Reading a nanobody interface on a bacterial beta-propeller, one trial at a time

The target is a bacterial WD40-like beta-propeller repeat protein, or perhaps one domain of it; such proteins fold as blades of beta-sheet arranged around a central axis. The binder is a nanobody, which usually grips through three loops, CDR1, CDR2 and CDR3. Every structure and every effect on binding here comes from a computer model's prediction of the complex and its judgment of the interface, not from a measurement. Residues are numbered sequentially along each chain.

Target sequence: MKKQNSKENESITIDNPYLGQKPPGSTPEVFAPGMVSTEHRDLSGFFTPDMKEFYFTRKDLETGKWSLIVFKYENSQWQKSVVGPRVGRPIIAPDGKTMHLGRDYMKRTNTGWSEVKSLGPMFNREDWGIMRLSSSTKGTYVFDDYKSNDVIRISTLKNGKREEPRLLGKEINTGKYTAHPFIAPDESYLIWDSERDGGYGKSDLYISFRQNDGSWGAAINMGDKINTTFGESGGYVTPDGKYLFYNSGDLENKDIFWVDAQVIENLKHK
Starting design: QVQLVESGGGLVQAGGSLRLSCAASGSILNNNDVGWYRQAPGKQRELVAAIDPFGDKDYADSVKGRFTLSRDNAKNTVYLQMNSLKPEDTAVYYCNVILKGSYWGQGTQVTVSS

Computed backbone of the complex, before any changes:
């Protein structure tokens, strides 16, 4: 893959991208130690499509409160602020205009984000427990549901209308603790976490590639450089396609990690 | 004073199942991470499973794959489903908010016979 293909050329841009961090190679690293990954519980990082805003959630270990935090690139510097209380496992839609908050969302405004809004009764159901909802450029939603014994569901748009969500097949919905799906903007792959026989411990990251007939291929464990004896969760690929982000650690010590997304191309061509 | 009430313990044979309940106020569950802890005689209390207000769950290595958390917002209750129980799971089980200085209830005894 060519270097930097989401923005046309480097002249658009950011002197010190990725919060000024030196990007990793094939060995995962903690993202932004001291800025993002701290002694607090820091999870669920993502960038806006223009790569100028980085969001993550933090549980402050002194107060016990969860917040959504942003670093914005302004005046050639990354400036931190608190967006508000955490809602769901946030992630942004490919167009940068909708932040998904599980069964809720916020819309981009001139000054920031709208109040939290419900996705409505098709998703906001008492018998579902949605933690993360991810979307593609075509408006396909994939989301988890911990109340249905940890499954992932999908809802497509057909002729401008939202279809009723359905369970994904057994290639995805096998194992325990299946959760936190990320669908590629072009729908070419799906990443999620699950505990399966043959894994490396707790939950691992898995990937499935879209097949020519539109089905999802066999689940592929993302390998022992990413998946450890700790739990890995919440896989996400940056809008520029270059880095895989995820959470890793034990019950008390989780951090945000990042690694070159070349792993995805390598797994696709095996 | 924050109060959470545990129930559902009992005597079960190895390989069996139990479901523990943790009843609390809605404001407690909506604003706090809730953990299940256990304490065997002569041992320190340990956190074995946690769920945040948003449904995100995590587990200690000793119980992964066997224990499952859920929450029922309508009943203001967190459940711990314990499957494939082993004698080593014998303990008094407590639920509590995951903050220092929390009040501890009576707990619920789980005894797993071999």
């Amino acid at each position: 893959m060519k270097k930097q293909n989401s923005k046309e050329n480097e002249s658009i841009t950011i002197d010190n991208p990725y919060l000024g961090q030196k990007p990793p190679g094939s060995t995962p690293e903690v993202f932004a130690p001291g800025m993002v990954s701290t002694e607090h519980r820091d999870l669920s990082g993502f960038f806006t499509p223009d790569m100028k805003e980085f969001y993550f959630t933090r549980k402050d270990l002194e107060t016990g409160k969860w917040s959504l935090i942003v670093f914005k690139y302004e005046n050639s510097q990354w400036q931190k602020s608190v967006v508000g209380p955490r809602v769901g496992r946030p992630i942004i839609a490919p167009d940068g205009k909708t932040m998904h908050l599980g069964r809720d969302y916020m819309k981009r405004t001139n000054t920031g984000w709208s109040e939290v809004k419900s996705l409505g009764p098709m998703f906001n159901r008492e018998d579902w427990g949605i933690m993360r909802l991810s979307s593609s450029t075509k408006g396909t939603y994939v989301f988890d549901d911990y109340k249905s014994n940890d499954v992932i569901r999908i809802s497509t748009l057909k002729n401008g209308k939202r279809e009723e969500p359905r369970l994904l097949g057994k290639e995805i919905n096998t194992g325990k603790y299946t959760a936190h799906p990320f669908i590629a903007p072009d729908e070419s792959y799906l990443i999620w976490d699950s505990e399966r026989d043959g894994g490396y411990g707790k939950s691992d990251l898995y990937i499935s590639f879209r097949q020519n007939d539109g089905s999802w291929g066999a689940a592929i464990n993302m390998g022992d450089k990413i998946n450890t004896t700790f739990g890995e969760s919440g896989g996400y690929v940056t809008p520029d396609g270059k880095y895989l982000f995820y959470n890793s650690g034990d019950l008390e010590n989780k951090d945000i990690f990042w690694v070159d997304a070349q792993v995805i191309e390598n797994l696709k061509h095996k | 004073q924050v109060q959470l009430v545990e129930s559902g313990g009992g005597l079960v044979q190895a390989g069996g199942s139990l479901r523990l309940s943790c009843a609390a106020s809605g404001s407690i569950l909506n604003n706090n991470d809730v953990g299940w802890y256990r304490q065997a005689p002569g041992k320190q209390r340990e956190l074995v499973a946690a769920i945040d207000p948003f449904g995100d769950k995590d587990y200690a290595d000793s119980v992964k794959g066997r224990f499952t958390l859920s929450r029922d917002n309508a009943k203001n209750t967190v459940y711990l489903q314990m499957n494939s129980l082993k004698p080593e799971d014998t303990a008094v089980y407590y639920c509590n908010v995951i903050l220092k200085g929390s009040y501890w209830g009576q707990g619920t005894q789980v005894t797993v016979s071999s």

How does the starting design sit? The model gives it no dependable placement on the target, so its contacts cannot be read. It is the first running best, and each trial edits whatever design holds that position.

Trial 1. In CDR2, what do glycine 55 to serine and aspartate 58 to asparagine do together? Serine adds a small polar side chain where glycine has none; asparagine keeps roughly aspartate's size but drops its negative charge. The old residues' contacts are unknown.
Result: the pair ranks lower, and the starting design remains the running best. The new pose is no more dependable than the old, so contacts cannot explain the drop.

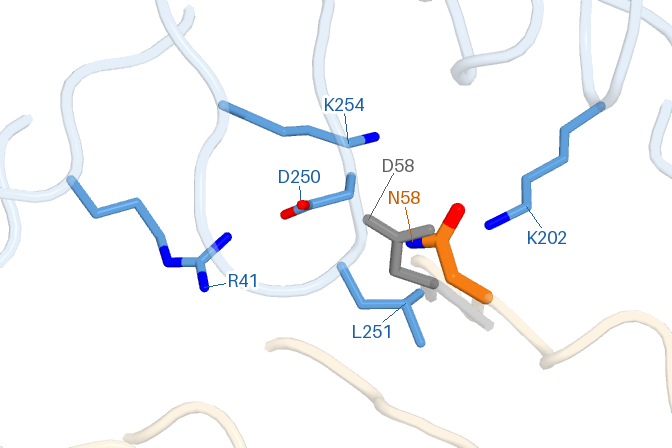
Aspartate 58 to asparagine, with the old side chain gray, the new one orange and target residues, including Arg41, Leu251 and Lys254, blue. Throughout, dashed lines are the polar contacts of just the one model drawn; some don't hold up in repeat predictions, and the text doesn't count them.

Trial 2. What if aspartate 56, also in CDR2, changes alone, to isoleucine? A charged side chain gives way to a greasy, branched one. Again, no reliable contact is known for the old residue.
Result: the edit is computed to be unfavorable and is not kept. Isoleucine cannot form the charge pairs open to aspartate, but without a trustworthy pose that is only a possible reason.

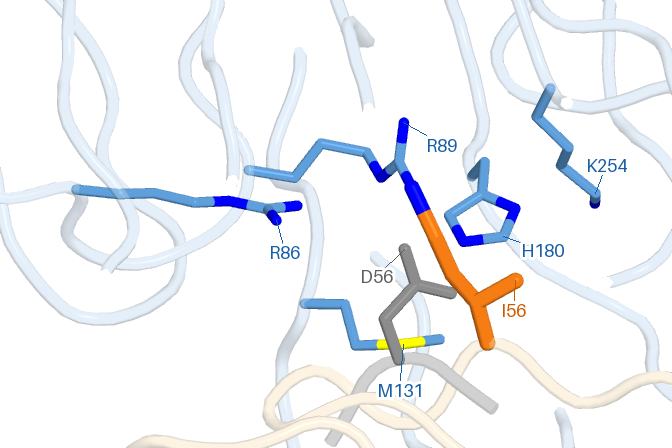
Aspartate 56 to isoleucine, near target residues Arg86, Arg89, Met131 and His180.

Trial 3. Can four edits across all three loops do better? They are aspartate 33 to lysine in CDR1, aspartate 56 to methionine in CDR2, and isoleucine 98 to leucine with leucine 99 to threonine in CDR3. The first reverses a charge and the second removes one. What the old residues touch is still unclear.
Result: the combination is predicted to bind more weakly, so the starting design stays. No edit can be singled out, and the uncertain poses offer no explanation.

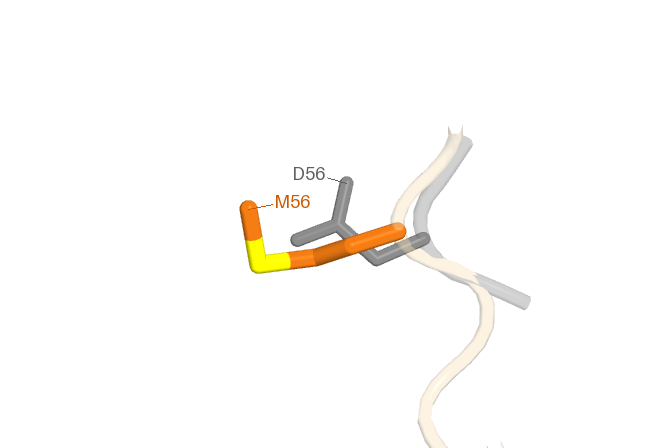
Aspartate 56 to methionine, with the old binder laid onto the new pose; no target residue is close enough to be drawn.

Trial 4. What does asparagine 31 to isoleucine do in CDR1? A polar side chain becomes a hydrophobic one, at a position whose contacts are not yet known.
Result: this single edit is predicted to improve binding, and it becomes the running best. Yet Ile31 holds no steady contact with the target, so the contacts leave the gain unexplained.

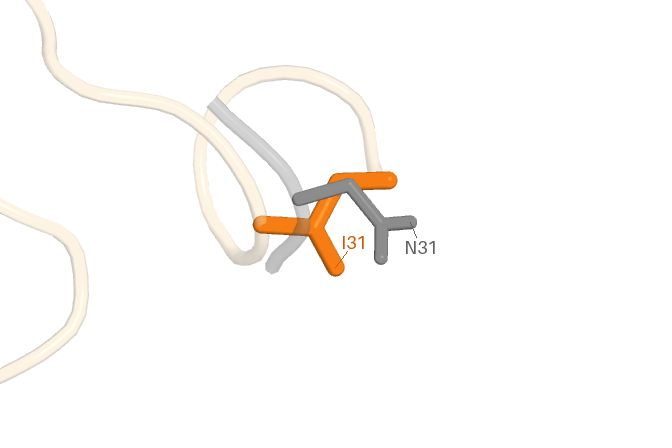
Asparagine 31 to isoleucine; no target residue is close enough to be drawn.

Trial 5. Contacts can now be read in the running best: the binder's Asp52 (CDR2) forms a salt bridge with target Arg86, and Leu99 (CDR3) packs against target Gly64. What follows from aspartate 52 to glutamate, a longer acid, and leucine 99 to aspartate?
Result: the variant is predicted to bind about as tightly as the running best, which stays unchanged. Glu52 keeps the Arg86 salt bridge and adds packing against Trp66, while Asp99 forms a salt bridge with Lys59. Perhaps the new charge pair merely offsets the lost greasy contact.

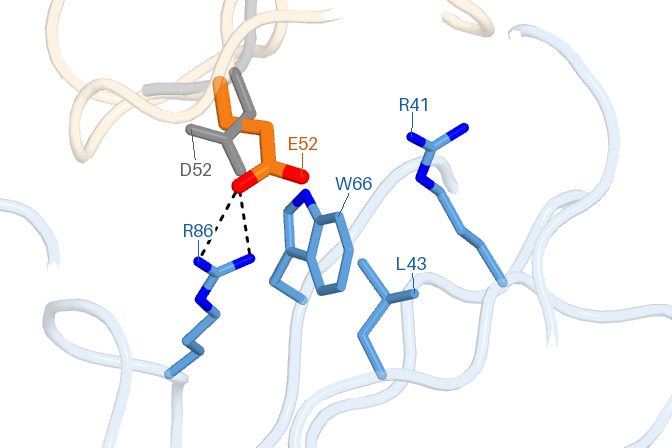
Aspartate 52 to glutamate, near target residues Arg41, Leu43, Trp66 and Arg86.

Trial 6. How much change does CDR2 tolerate? The edits are proline 53 to valine, phenylalanine 54 to asparagine, aspartate 56 to glutamate and lysine 57 to phenylalanine. In the running best, Pro53 grazes target Trp66, and Phe54 packs against Trp66, Arg86, Val87 and Gly88. Asp56 forms salt bridges with Arg86 and Arg89, packs on Met131 and hydrogen-bonds to His180. Lys57 pairs with Asp150.
Result: the variant ranks far lower and is dropped. No dependable pose remains. Losing the aromatic ring at 54 and the positive charge at 57 is a plausible cause, but the four edits cannot be separated.

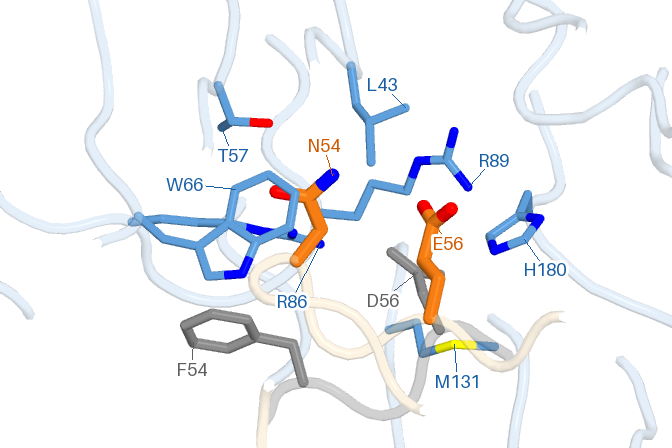
Phenylalanine 54 to asparagine and aspartate 56 to glutamate, laid onto the earlier design's pose near target residues Trp66, Arg86, Arg89 and His180.

Trial 7. Can neutral side chains replace charged ones? Aspartate 52 becomes glutamine and, in CDR3, lysine 100 becomes asparagine. Asp52 has its salt bridge with target Arg86; Lys100 packs against target Glu62 and forms a salt bridge with it.
Result: the two edits are predicted to impair binding severely, and the running best holds. The model no longer places the binder reliably. Neutral glutamine cannot pair by charge with Arg86, which may matter, though the edit at 100 is entangled with it.

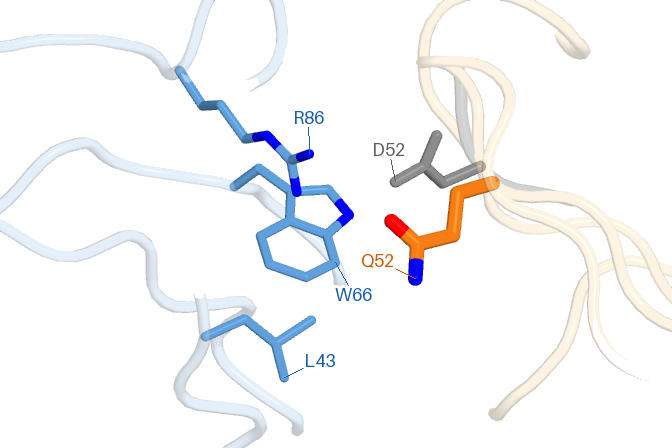
Aspartate 52 to glutamine, near target residues Leu43, Trp66 and Arg86.

Trial 8. What of phenylalanine 54 to tyrosine, glycine 55 to threonine, lysine 57 to aspartate and tyrosine 59 to arginine, all in CDR2? Phe54 and Lys57 have the contacts described in trial 6. Gly55 lightly meets target Met131 and Tyr146, while Tyr59 packs on Tyr177 and hydrogen-bonds through its backbone to Lys202.
Result: computed to be strongly unfavorable, the set is discarded, again without a dependable pose. One likely contributor is Asp57, whose negative charge would face the like charge of target Asp150.

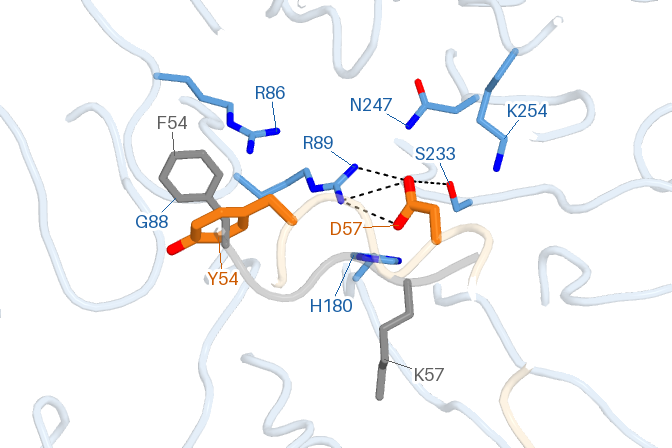
Phenylalanine 54 to tyrosine and lysine 57 to aspartate, near target residues Arg86, Gly88, Arg89 and His180.

Trial 9. What if the two edits of trial 5, aspartate 52 to glutamate and leucine 99 to aspartate, are joined by lysine 57 to arginine and lysine 100 to glycine? The old Lys57 pairs with target Asp150, and the old Lys100 with target Glu62; Asp52 and Leu99 touch Arg86 and Gly64.
Result: the four-edit variant ranks higher and becomes the running best. Glu52 now bridges to both Arg41 and Arg86 and packs on Trp66. Arg57 keeps Asp150 and adds packing on Tyr146; Asp99 pairs with Lys59, and Gly100 makes only slight contact. Since trial 5 brings no gain, the improvement seems to need the edit at 57, the one at 100, or both.

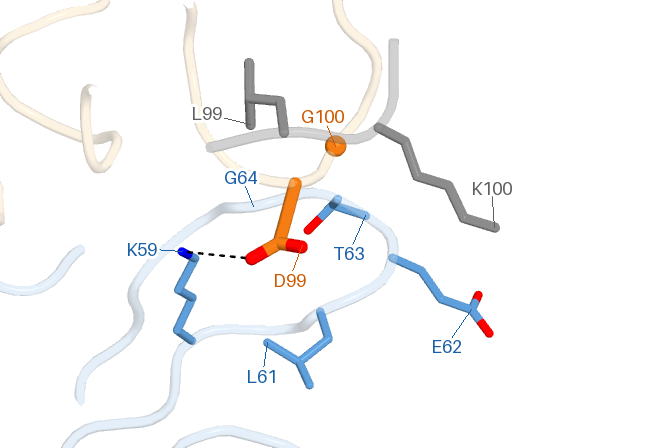
Leucine 99 to aspartate and lysine 100 to glycine, near target residues Lys59, Leu61, Glu62, Thr63 and Gly64.

Trial 10. How does the new running best respond to isoleucine 31 to threonine and arginine 57 to lysine? Ile31 now lightly touches target Gly64, Lys65 and Trp66; Arg57 packs on Tyr146 and forms a salt bridge with Asp150.
Result: the pair is predicted to bind more weakly, so neither edit is carried forward. Thr31 has no steady contact, and Lys57 only grazes Tyr146, without the Asp150 pair. Glu52 also loses Arg41. Lysine is still positive, so arginine's larger, flatter charged group may suit this spot better, though the edit at 31 clouds the comparison.

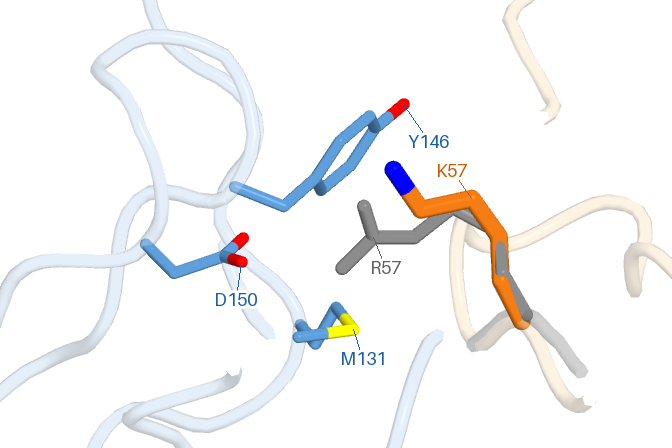
Arginine 57 to lysine, near target residues Met131, Tyr146 and Asp150.

Trial 11. What do aspartate 58 to glutamate in CDR2 and isoleucine 98 to phenylalanine in CDR3 bring? Asp58 packs on target Leu251, and Ile98 lightly touches Lys59 and Gly64.
Result: together they are computed to be favorable and form the running best. Glu58 keeps Leu251 and gains a salt bridge with Lys254; Phe98 packs on Glu62, Thr63 and Gly64. Asp99 loses Lys59, so the gain is not free. Longer reach at 58 and a larger ring at 98 probably both help, but their shares are unknown.

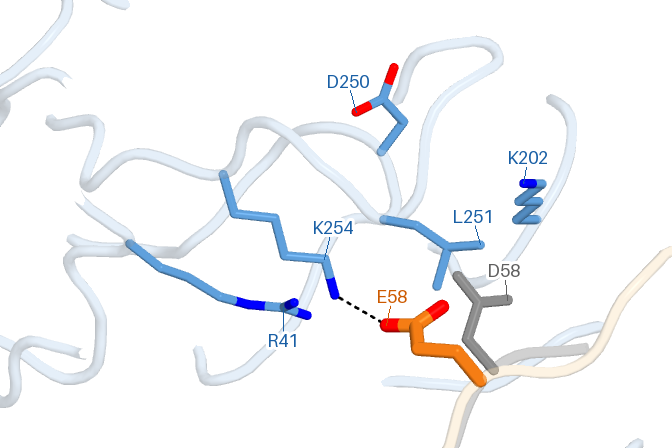
Aspartate 58 to glutamate, near target residues Arg41, Lys202, Leu251 and Lys254.

Trial 12. Is there room for more bulk at the tip of CDR2? The edits are phenylalanine 54 to tryptophan and glycine 55 to arginine. Phe54 packs on target Arg86, Val87 and Gly88, and Gly55 just meets Met131 and Tyr146.
Result: the variant ranks far lower, and the running best stays. The dependable pose is lost. Both edits add size, perhaps more than this area accepts, but they are not tested apart.

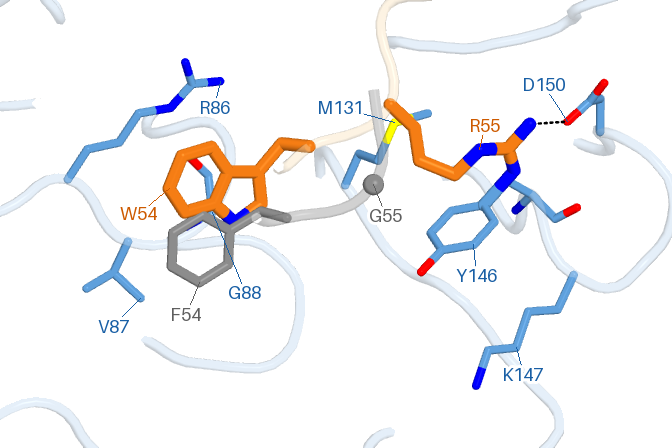
Phenylalanine 54 to tryptophan and glycine 55 to arginine, near target residues Arg86, Val87, Met131, Tyr146 and Asp150.

Trial 13. What does arginine 57 contribute on its own? It becomes isoleucine, with nothing else altered. The arginine packs on target Tyr146 and pairs with Asp150.
Result: this one edit is predicted to impair binding greatly and is rejected. No reliable pose survives. Isoleucine has no positive charge to offer Asp150, the likeliest reason.

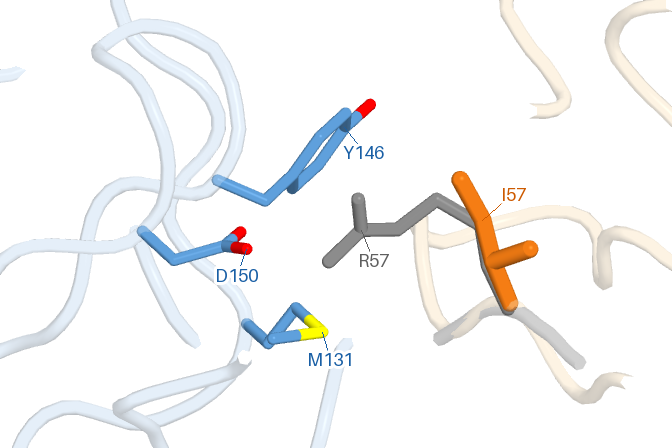
Arginine 57 to isoleucine, near target residues Met131, Tyr146 and Asp150.

Trial 14. Consider glutamate 52 to glutamine, phenylalanine 54 to leucine, tyrosine 59 to arginine and glycine 100 to asparagine. Glu52 bridges to target Arg41 and Arg86 and packs on Trp66. Phe54 packs on Arg86, Val87 and Gly88, Tyr59 packs on Tyr177, and Gly100 shares a backbone hydrogen bond with Thr63.
Result: the variant ranks lower and is set aside, despite new contacts. Arg59 gains a salt bridge with Glu195, and Asn100 keeps the Thr63 bond. Gln52, however, has only a hydrogen bond to Arg86 and its packing on Trp66. Losing the charge pairs at 52 may outweigh the gains, though four edits are mixed here.

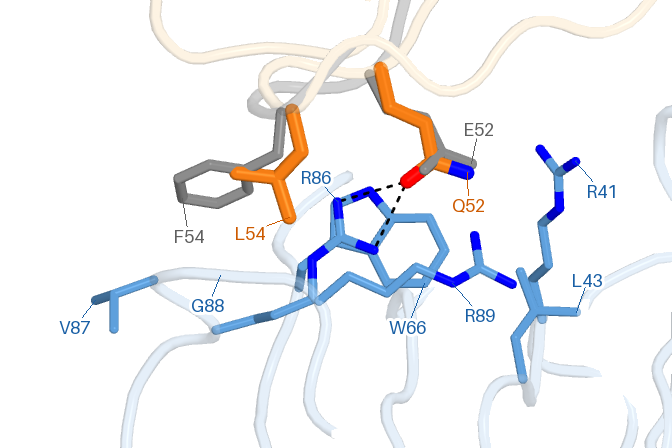
Phenylalanine 54 to leucine and glutamate 52 to glutamine, near target residues Arg41, Trp66, Arg86, Val87 and Arg89.

Trial 15. What if aspartate 33 in CDR1 and phenylalanine 54 in CDR2 both become leucine? Asp33 forms a salt bridge with target Lys59 and hydrogen-bonds to Trp66; Phe54 packs as before.
Result: binding is predicted to be much weaker, and the running best is kept. Leu33 only grazes Lys59 and Glu252, while Leu54 still packs on Arg86, Gly88 and Arg89. Glu52 also loses Arg86 and Trp66. An uncharged leucine cannot pair with Lys59, a probable part of the cost.

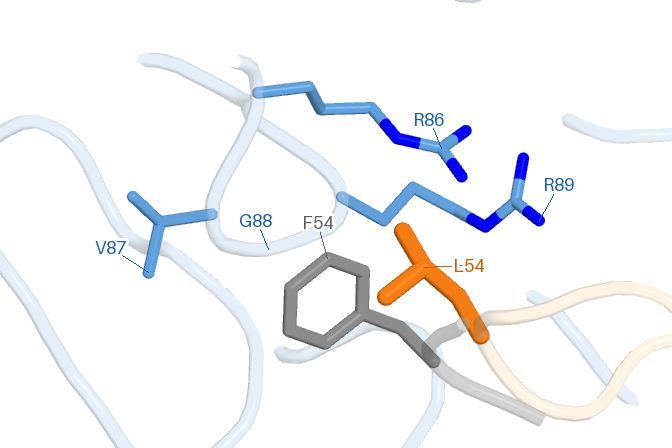
Phenylalanine 54 to leucine, near target residues Arg86, Val87, Gly88 and Arg89.

The overall best is therefore the design from trial 11, predicted to bind far more tightly than the starting design, with a dependable modelled pose.

Final design: QVQLVESGGGLVQAGGSLRLSCAASGSILNINDVGWYRQAPGKQRELVAAIEPFGDREYADSVKGRFTLSRDNAKNTVYLQMNSLKPEDTAVYYCNVFDGGSYWGQGTQVTVSS

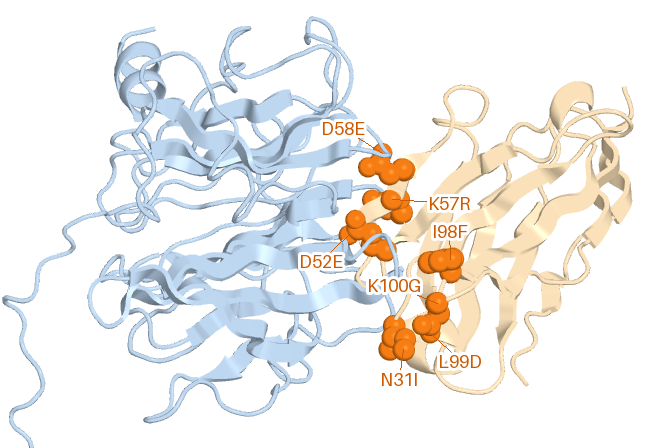
The whole final complex, with the target pale blue, the binder pale orange and the side chains that differ from the start shown as orange spheres.

What does this target want from a binder? The predictions favor a CDR2 whose charges match the target's. Acids suit 52, facing Arg41 and Arg86; 56, facing Arg86 and Arg89; and 58, where glutamate reaches Lys254. At 57 they favor arginine, beside Tyr146 and Asp150; its replacement by isoleucine is the clearest single loss. Phenylalanine at 54 and tyrosine at 59 look worth keeping, as does glycine at 55, though none of these is tested alone.

In CDR1, aspartate 33 appears useful against Lys59, and isoleucine at 31 helps for reasons the contacts do not show. In CDR3, the best design pairs phenylalanine 98 with aspartate 99, which now meets Lys65, and glycine 100, but their separate worth is unsettled. The predictions advise against neutral or greasy replacements for the paired charges, reversed charge at 57, and added bulk around 54 and 55. They also caution that extra contacts elsewhere need not repay a lost charge pair.